The target is the galactitol utilization operon repressor from Enterobacteriaceae.

Target sequence, possibly a single domain: MNSFERRNKIVDLINTQGSVLVMDLSNTFGISEVTIRADLRLLEEKGLVTRFHGGAAKPGSHLAEGDNQEVILEDRYQLASDPKKRIAQAGCGNG

Starting antibody Fv, with heavy (HC) and light (LC) chains each numbered sequentially: VH: QVQLVQSGAEVRKPGASVTVSCKTSGYTFTDHSIVWVRQAPGQGLEWMGVISPKKGKTYFAQKFKGRVTLTRDTSTSTVFMELSSLRSDDTAIYYCARLENLLYKNFLTLAIAFWGQGTLVTVSS VL: DIVMTQSPLSLPVTPGEAASISCRSSQSLLYSAGDNDLDWYLQKPGQSPQLLIYLASNRYTGVPHRFSGSGSGTEFTLKISRVEAEDVGVYYCMQNYRLETFGQGTKVEIK

Predicted structure:
């Protein structure tokens, strides 16, 4: 999958799910988080996403929705707080 | 108009528990997380924890894990902070505050923008 | 936890003077090119804290332009270009890169 196709899929995921996490995208595409953050920055420069620490969301939905806060807070604390969540998501990825 | 109104001052003995309520109004309760911050007399601010009222998910500073419980009641737009096993150094003003979504050049951050009035909790023998 | 260190802890100023407050973090607060997870708060005497600056350099709504924030990575500065009597209080930096922590506070007072 080339970087153009990857960025299009990221936009599709944001449009269907409302937001994405850098860690989840890195696992899904099998590439580094640095590359995912670079993709998200390019998409943000084009006005296609709003970035936050740890992920991105739809531009028009971010200002008043508690879901964006929960995603940001989850990313901020998740690495230290929930190793069980990583195990469960890895098991679901084989579909 | 966004308001966070806290319950009144409390006095407790060491070893007891205390609950402080924070009633919110002027916005959709489930759209914003509530942070708890305390300030001991003559001291600085100390971040305690946060509750996301939509899913009820909580996160705590390591110092308070196991002693602080945050809950919410969406029907009354109220959050509750319970601190257990009180010690004299838990004497402080306890603030609830609302997390605000702030945007700069399409980068979203969370900052603490609307604060309750504070609740003095005194722990003395 | 990320340790936030402020200096000075006490800052007496003459009205009309500039003031400068430093904040240092124990690790970088730079998330991505240009995005620093550092906020500044003011607590005026007898009041709850109020937000001044977010993302190191952006003034919150209604904050006077005499307040400016700068810095990146581990070193941050809040400047007040001309201190007014209403600016007295305790100034705190706070990081929200990870689990939030405040600096110790800097008490600004008129001498």
């Amino acid at each position: 999958m080339n970087s153009f196709e990857r960025r299009n899929k990221i936009v599709d995921l944001i449009n269907t799910q409302g937001s994405v996490l850098v860690m989840d995208l890195s696992n899904t595409f099998g590439i580094s988080e640095v590359t995912i953050r670079a993709d998200l920055r390019l998409l943000e420069e084009k006005g296609l996403v709003t970035r936050f620490h740890g992920g991105a969301a739809k531009p028009g939905s971010h200002l008043a929705e508690g879901d964006n806060q929960e995603v940001i807070l989850e990313d901020r604390y998740q690495l230290a707080s929930d190793p069980k969540k990583r195990i469960a998501q890895a098991g679901c990825g084989n579909g | 108009q966004v308001q966070l109104v806290q319950s009144g001052a409390e006095v407790r003995k060491p070893g007891a528990s205390v609950t402080v309520s924070c009633k919110t109004s002027g916005y959709t309760f489930t759209d914003h997380s509530i942070v708890w911050v305390r300030q001991a007399p003559g001291q600085g601010l100390e971040w305690m924890g946060v509750i996301s009222p939509k899913k009820g998910k909580t996160y705590f500073a390591q110092k308070f894990k196991g002693r602080v419980t945050l809950t919410r009641d969406t029907s009354t737009s109220t959050v509750f902070m319970e601190l257990s096993s009180l010690r004299s150094d838990d004497t402080a003003i306890y603030y609830c505050a609302r997390l605000e979504n702030l945007l700069y050049k399409n980068f979203l951050t969370l900052a603490i923008a609307f604060w309750g009035q504070g609740t003095l909790v005194t722990v003395s023998s | 936890d990320i340790v936030m260190t402020q200096s000075p802890l006490s800052l007496p100023v003459t009205p009309g003077e500039a003031a400068s407050i430093s904040c240092r973090s124990s690790q970088s607060l730079l998330y991505s090119a240009g995005d620093n997870d550092l906020d500044w708060y003011l607590q005026k005497p007898g009041q709850s804290p109020q937000l001044l600056i977010y993302l190191a350099s952006n003034r919150y709504t209604g904050v006077p332009h005499r307040f400016s924030g700068s810095g990146s990575g581990t070193e941050f500065t809040l400047k007040i270009s001309r201190v007014e009597a209403e600016d007295v209080g305790v100034y705190y930096c706070m990081q929200n890169y990870r689990l939030e922590t405040f600096g110790q506070g800097t008490k600004v007072e008129i001498k």

All structures and binding effects described here are computed, not measured.

## Step 1: HC 33, 52, 103 and LC 99

The swaps are HC serine 33 to leucine, serine 52 to aspartate and leucine 103 to phenylalanine, with LC leucine 99 to arginine. The serines hydrogen-bond to target Gln69 and Glu70, respectively, and the leucines touch Leu63 and Tyr77. The set is expected to hurt greatly. No reliable complex emerges, though placing aspartate beside Glu70 is one plausible liability.

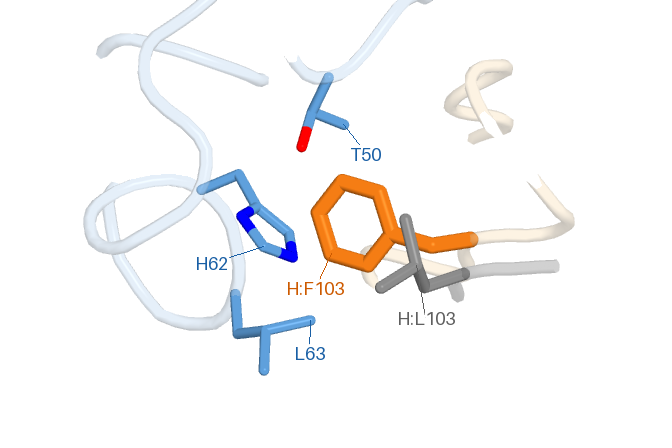
HC leucine 103 to phenylalanine is overlaid on the parent pose near target Thr50, His62 and Leu63, with the old side chain gray, the new orange and target residues blue. The close-ups each come from a single predicted structure, whose polar contacts are dashed; the text goes by what most predictions agree on, which may be fewer bonds.

## Step 2: HC 54

HC lysine 54 to arginine replaces a residue that lies against target Asp67 and forms a salt bridge with it. Little change in binding is expected. Arginine preserves the bridge, suggesting that either positive side chain serves here.

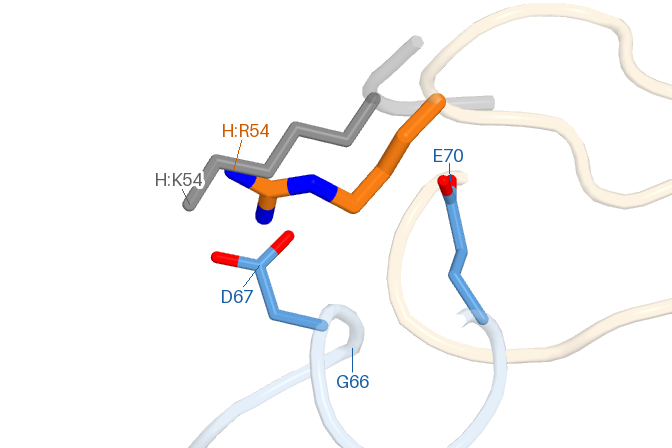
HC lysine 54 to arginine is shown with target Gly66, Asp67 and Glu70.

## Step 3: HC 31, 59, 101, 103

This step changes HC aspartate 31 to tyrosine, tyrosine 59 to histidine, asparagine 101 to glycine and leucine 103 to serine. In the parent sequence, HC Asp31 meets target Ala64 and Gly66, HC Tyr59 covers Leu73 and Tyr77, HC Asn101 hydrogen-bonds to Leu63 and Gln69, and HC Leu103 touches Leu63.

Together they are expected to hurt. The new tyrosine reaches target Glu65, but histidine gives up Leu73, glycine loses the hydrogen bonds and serine makes no lasting contact. The smaller side chains probably leave the interface underfilled.

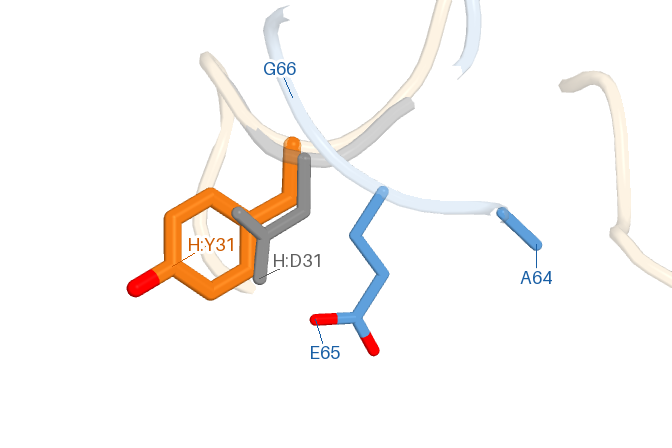
HC aspartate 31 to tyrosine is shown with target Ala64, Glu65 and Gly66.

## Step 4: HC 33, 54 and LC 37, 96

HC serine 33 to alanine and lysine 54 to arginine accompany LC aspartate 37 to glutamate and asparagine 96 to glutamine. The old residues engage target Gln69, Asp67, His53 and Arg76, respectively. This combination is expected to help greatly and becomes the parent sequence.

HC Ala33 retains the backbone bond to target Gln69, while HC Arg54 and Pro53 settle against the helix from Gly66 to Glu70. LC Glu37 adds packing to its hydrogen bond with target His53, and LC Gln96 bonds to Arg76. A closer fit may explain the gain. Arginine alone made little difference, so the other swaps probably contribute.

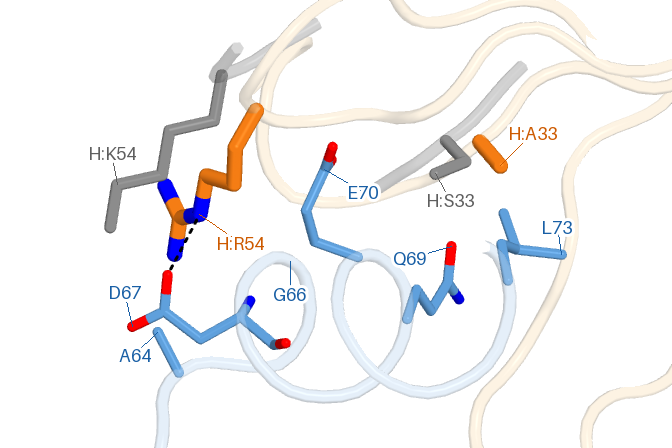
HC lysine 54 to arginine and serine 33 to alanine are shown with target Gly66, Asp67, Gln69 and Glu70.

## Step 5: HC 31, 99, 106, 107

The HC swaps are aspartate 31 to alanine, leucine 99 to isoleucine, asparagine 106 to isoleucine and phenylalanine 107 to leucine. The first three positions form backbone bonds with target Gly66, Gln69 and Arg51, and the phenylalanine rests against Arg51 and Phe52. A large loss of binding is expected. The model finds no dependable pose; the branched isoleucines might distort CDR-H3, but no swap is isolated.

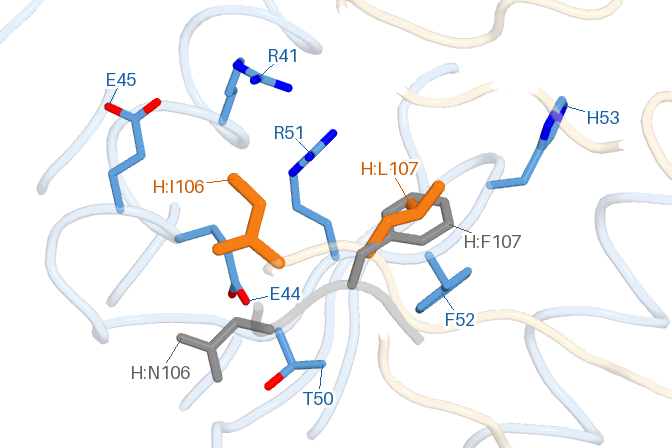
HC asparagine 106 to isoleucine and phenylalanine 107 to leucine are shown with target Glu44, Arg51 and Phe52.

## Step 6: HC 107 and LC 31, 37, 97

HC phenylalanine 107 to proline joins LC tyrosine 31 to phenylalanine, glutamate 37 to aspartate and tyrosine 97 to leucine. The HC residue covers target Arg51 and Phe52. All three LC residues touch His53, and LC Tyr31 also contacts Arg37 and hydrogen-bonds to Gly54.

These swaps are expected to hurt severely. The pose shifts, and HC Asn106 loses its backbone bond to target Arg51. Phenylalanine lacks the hydroxyl needed to bond to Gly54, and the other replacements only graze the target, which likely loosens the hold around His53.

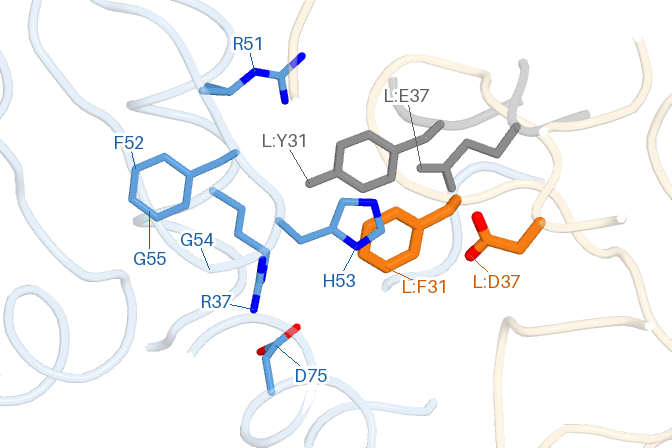
LC tyrosine 31 to phenylalanine and glutamate 37 to aspartate are shown with target Arg37, His53 and Gly54.

## Step 7: HC 107

HC phenylalanine 107 to arginine replaces the ring lying against target Arg51 and Phe52. On its own, this swap is expected to hurt greatly. Arginine gains a salt bridge to Glu44 but loses Phe52 and brings positive charge close to Arg51. The site appears to prefer a neutral aromatic ring, consistent with the setbacks involving leucine and proline.

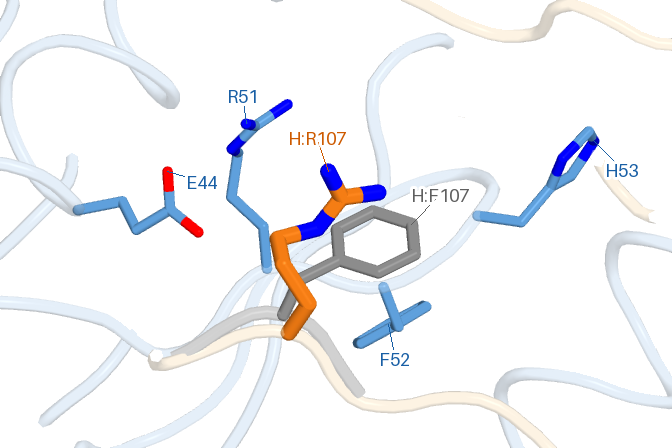
HC phenylalanine 107 to arginine is shown with target Glu44, Arg51 and Phe52.

## Step 8: HC 31, 33, 55 and LC 35

This step makes HC aspartate 31 to histidine, alanine 33 to proline and lysine 55 to glutamine, plus LC aspartate 35 to phenylalanine. The first two form backbone bonds with target Gly66 and Gln69. HC Lys55 contacts target Glu70 and pairs with Glu74, while LC Asp35 pairs with Arg41 and Arg51.

The set is expected to hurt badly, and no trustworthy pose results. Possible causes are the removal of complementary charges and proline's lack of a backbone hydrogen to donate.

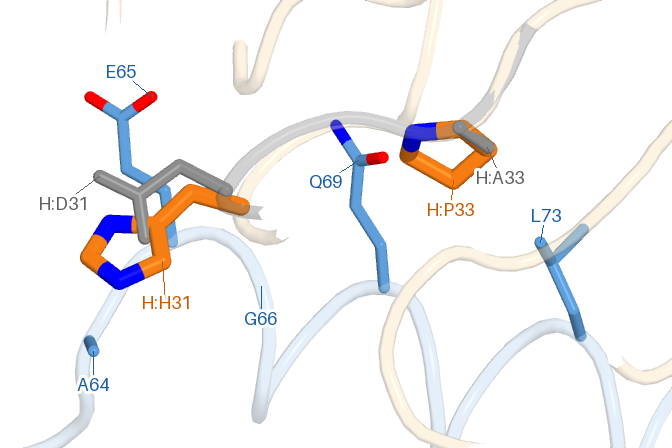
HC aspartate 31 to histidine and alanine 33 to proline are overlaid on the parent pose near target Gly66 and Gln69.

## Step 9: HC 52, 107, 110 and LC 97

HC serine 52 to aspartate, phenylalanine 107 to leucine and leucine 110 to isoleucine come with LC tyrosine 97 to histidine. The old residues contact, in order, target Glu70; Arg51 and Phe52; Gln69, Ile72 and Leu73; and His53. The expected harm is large. With the complex unresolved, the cause is uncertain, although the first two swaps also appeared in earlier setbacks.

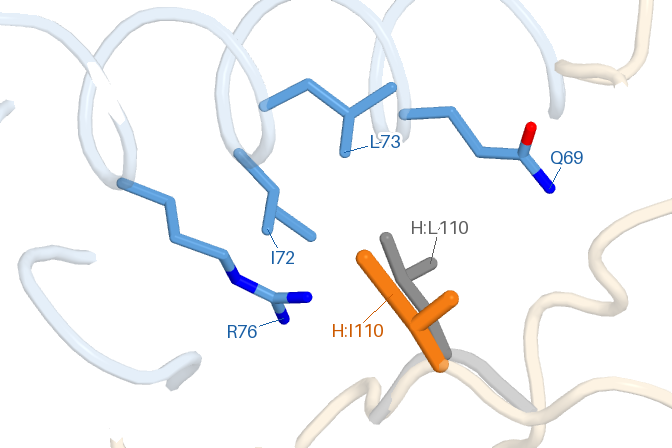
HC leucine 110 to isoleucine is overlaid on the parent pose near target Gln69, Ile72 and Leu73.

## Step 10: HC 52, 103, 108 and LC 97

The swaps are HC serine 52 to aspartate, leucine 103 to tyrosine and leucine 108 to serine, with LC tyrosine 97 to glutamine. HC Ser52 bonds to target Glu70, HC Leu103 skims Thr50, HC Leu108 touches Asn68 and Ile72 while bonding to the Arg51 backbone, and LC Tyr97 meets His53.

They are expected to hurt substantially. The new tyrosine bonds to target His62, but aspartate loses Glu70, serine keeps only the backbone bond, and glutamine scarcely reaches His53. These losses probably outweigh the added contact.

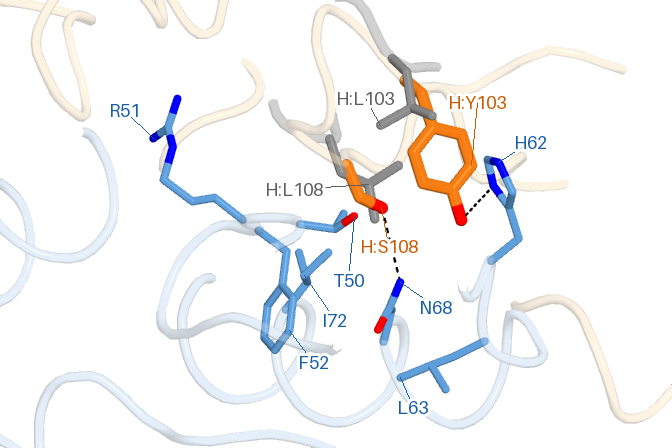
HC leucine 108 to serine and leucine 103 to tyrosine are shown with target Arg51, His62, Asn68 and Ile72.

## Step 11: HC 54, 55 and LC 37, 100

HC arginine 54 to tyrosine and lysine 55 to glutamate accompany LC glutamate 37 to aspartate and glutamate 100 to leucine. The HC pair forms salt bridges with target Asp67 and Glu74. LC Glu37 bonds to target His53, and LC Glu100 to Arg76 and Tyr77. Binding is expected to suffer greatly. No convincing pose is found, plausibly because CDR-H2 turns more negative opposite an acidic helix.

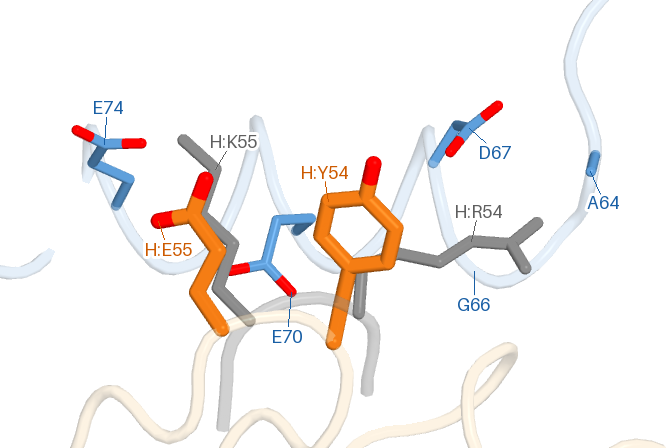
HC arginine 54 to tyrosine and lysine 55 to glutamate are overlaid on the parent pose near target Asp67, Glu70 and Glu74.

## Step 12: HC 100

HC glutamate 100 to glutamine neutralizes a residue that only brushes target Gln69. The swap is expected neither to help nor to hurt, and it is not kept. Glutamine stays at the fringe, near Glu65 and Gln69, where its lack of charge seems to matter little.

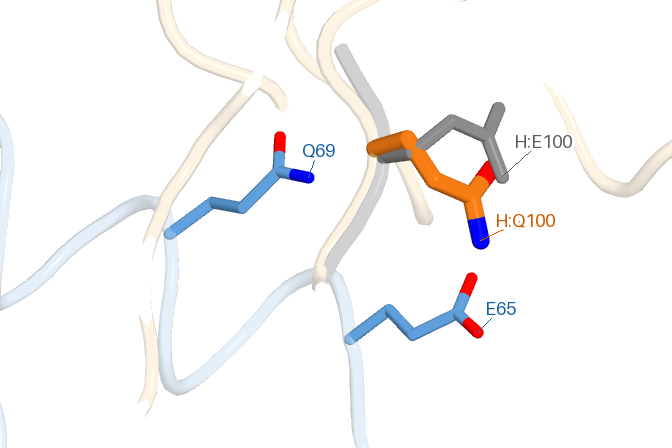
HC glutamate 100 to glutamine is shown with target Glu65 and Gln69.

## Step 13: HC 54, 57 and LC 37, 100

Here HC arginine 54 to tyrosine and lysine 57 to arginine join LC glutamate 37 to alanine and glutamate 100 to tyrosine. The old residues pair with target Asp67, Glu74, His53 and Arg76, respectively. This group is expected to hurt greatly. The pose is again unreliable, and because positions HC 54, LC 37 and LC 100 change together, as in step 11, their effects cannot be separated.

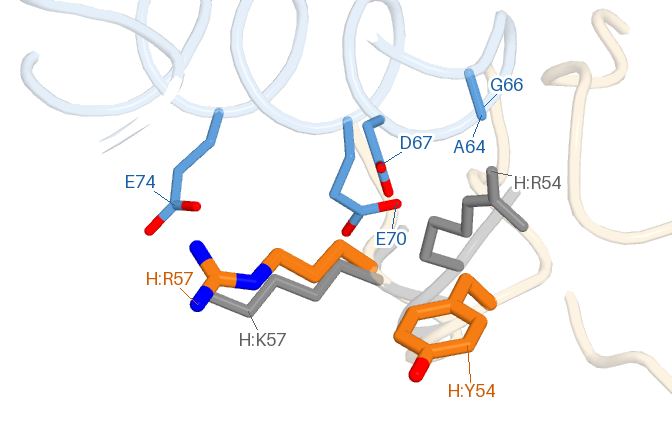
HC arginine 54 to tyrosine and lysine 57 to arginine are overlaid on the parent pose near target Asp67, Glu70 and Glu74.

## Step 14: LC 33

LC alanine 33 to glutamate alters a residue resting against target Arg41. It is expected to help and enters the parent sequence. Glutamate makes only glancing contact with Arg41, so direct contacts do not explain the gain. Longer-range attraction to this arginine-rich patch is a possibility.

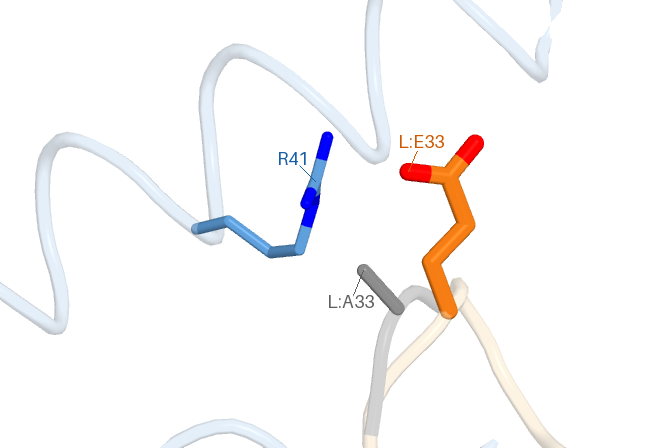
LC alanine 33 to glutamate is shown with target Arg41.

## Step 15: HC 104, 105 and LC 30, 100

HC tyrosine 104 to lysine and lysine 105 to glycine come with LC leucine 30 to threonine and glutamate 100 to proline. Of the first three, only HC Lys105 even grazes the target, at Glu44. LC Glu100 forms a salt bridge with target Arg76 and a hydrogen bond with Tyr77.

The combination is expected to help, and all four swaps are carried forward. Proline lies against target Tyr77 and gives up the bridge, while the other replacements make no stable contact. Elsewhere, HC Tyr59 gains target Glu74 and LC Ser32 bonds to Arg41. Glycine and proline may favor better-fitting loop shapes, though no swap can be singled out.

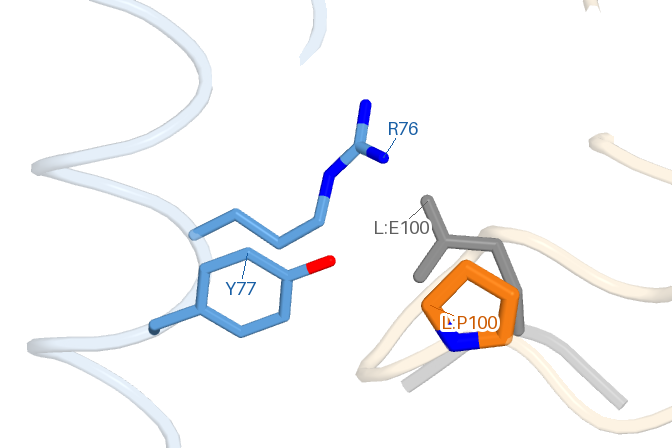
LC glutamate 100 to proline is shown with target Arg76 and Tyr77.

## Step 16: HC 54, 106, 110 and LC 30

The swaps are HC arginine 54 to lysine, asparagine 106 to serine and leucine 110 to glutamine, with LC threonine 30 to leucine. HC Arg54 spans target Gly66, Asp67 and Glu70, HC Asn106 bonds to Glu44 and Arg51, and HC Leu110 covers Gln69, Ile72 and Leu73. LC Thr30 has no lasting contact.

These are expected to hurt greatly. Lysine and glutamine hardly reach the helix, and serine loses the bond to target Glu44. Since lysine served adequately in the starting design, the polar replacement for HC Leu110 is a plausible contributor.

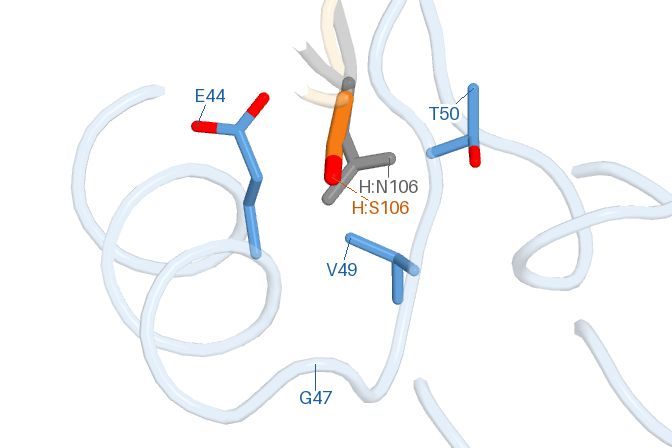
HC asparagine 106 to serine is shown with target Glu44, Gly47, Val49 and Thr50.

## Step 17: HC 55

HC lysine 55 to histidine replaces a residue that leans on target Glu70 and shares a backbone-mediated bond with it. The swap is expected to hurt. Histidine adds a hydrogen bond to Glu70, but HC Arg54 loses packing against target Gly66 and Asp67, and HC Val50 leaves Leu73. A flexible, positive side chain probably suits this acidic surface better.

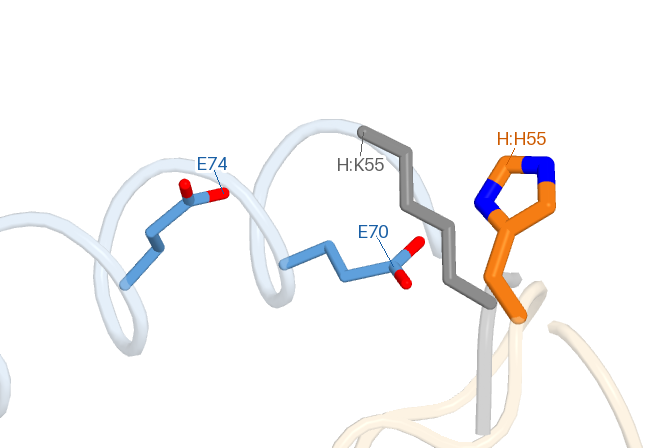
HC lysine 55 to histidine is shown with target Glu70 and Glu74.

## Step 18: HC 99

HC leucine 99 to serine changes a residue whose backbone bonds to target Gln69. This single swap is expected to hurt greatly. The bond survives, so the contacts do not account for the loss. Leucine, which touched target Leu73 in earlier models, may support the shape of CDR-H3.

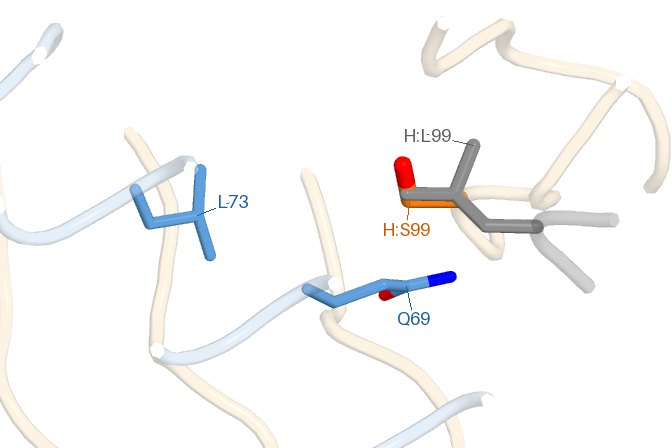
HC leucine 99 to serine is shown with target Gln69 and Leu73.

## Final design and target preferences

The best design combines steps 4, 14 and 15. It has a confidently modelled interface and is predicted to bind far better than the start.

Final sequence: VH: QVQLVQSGAEVRKPGASVTVSCKTSGYTFTDHAIVWVRQAPGQGLEWMGVISPRKGKTYFAQKFKGRVTLTRDTSTSTVFMELSSLRSDDTAIYYCARLENLLKGNFLTLAIAFWGQGTLVTVSS VL: DIVMTQSPLSLPVTPGEAASISCRSSQSLTYSEGDNELDWYLQKPGQSPQLLIYLASNRYTGVPHRFSGSGSGTEFTLKISRVEAEDVGVYYCMQQYRLPTFGQGTKVEIK

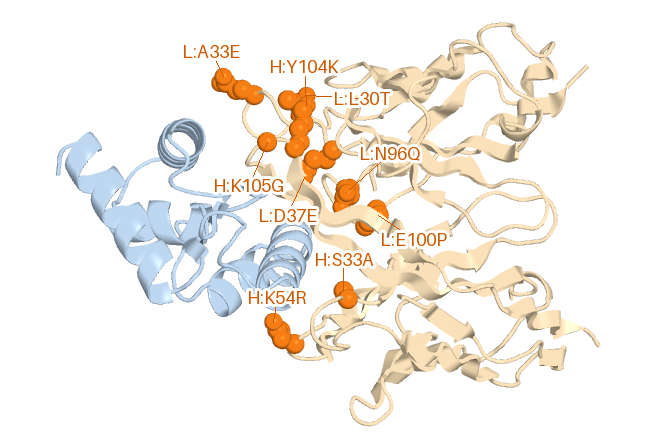
The final complex shows the target in pale blue, the binder in pale orange and side chains that differ from the start as orange spheres.

Along the target's acidic helix, the predictions favor positive side chains at HC 54, 55 and 57, facing Asp67, Glu70 and Glu74. They also favor a small residue at HC 33, serine at HC 52 and asparagine at HC 101. Target Ile72, Leu73 and Tyr77 suit nonpolar or aromatic partners, supplied by HC Trp47, Val50, Tyr59 and Leu110 and LC Leu99 and Pro100.

At the target strand, the favored arrangement has HC Asn106 and Leu108 bonding to the Arg51 backbone, with HC Phe107 covering Arg51 and Phe52. LC Tyr31, Glu37 and Tyr97 surround target His53, and acidic LC 33 and 35 lie near Arg41 and Arg51. LC Gln96 bonds to target Arg76, where a salt bridge appears dispensable.

The clearest swaps to avoid, each modelled alone, are arginine at HC 107, serine at HC 99 and histidine at HC 55. Combined swaps also argue, less directly, against acids at HC 52 or 55 and polar replacements for HC Leu108 or Leu110.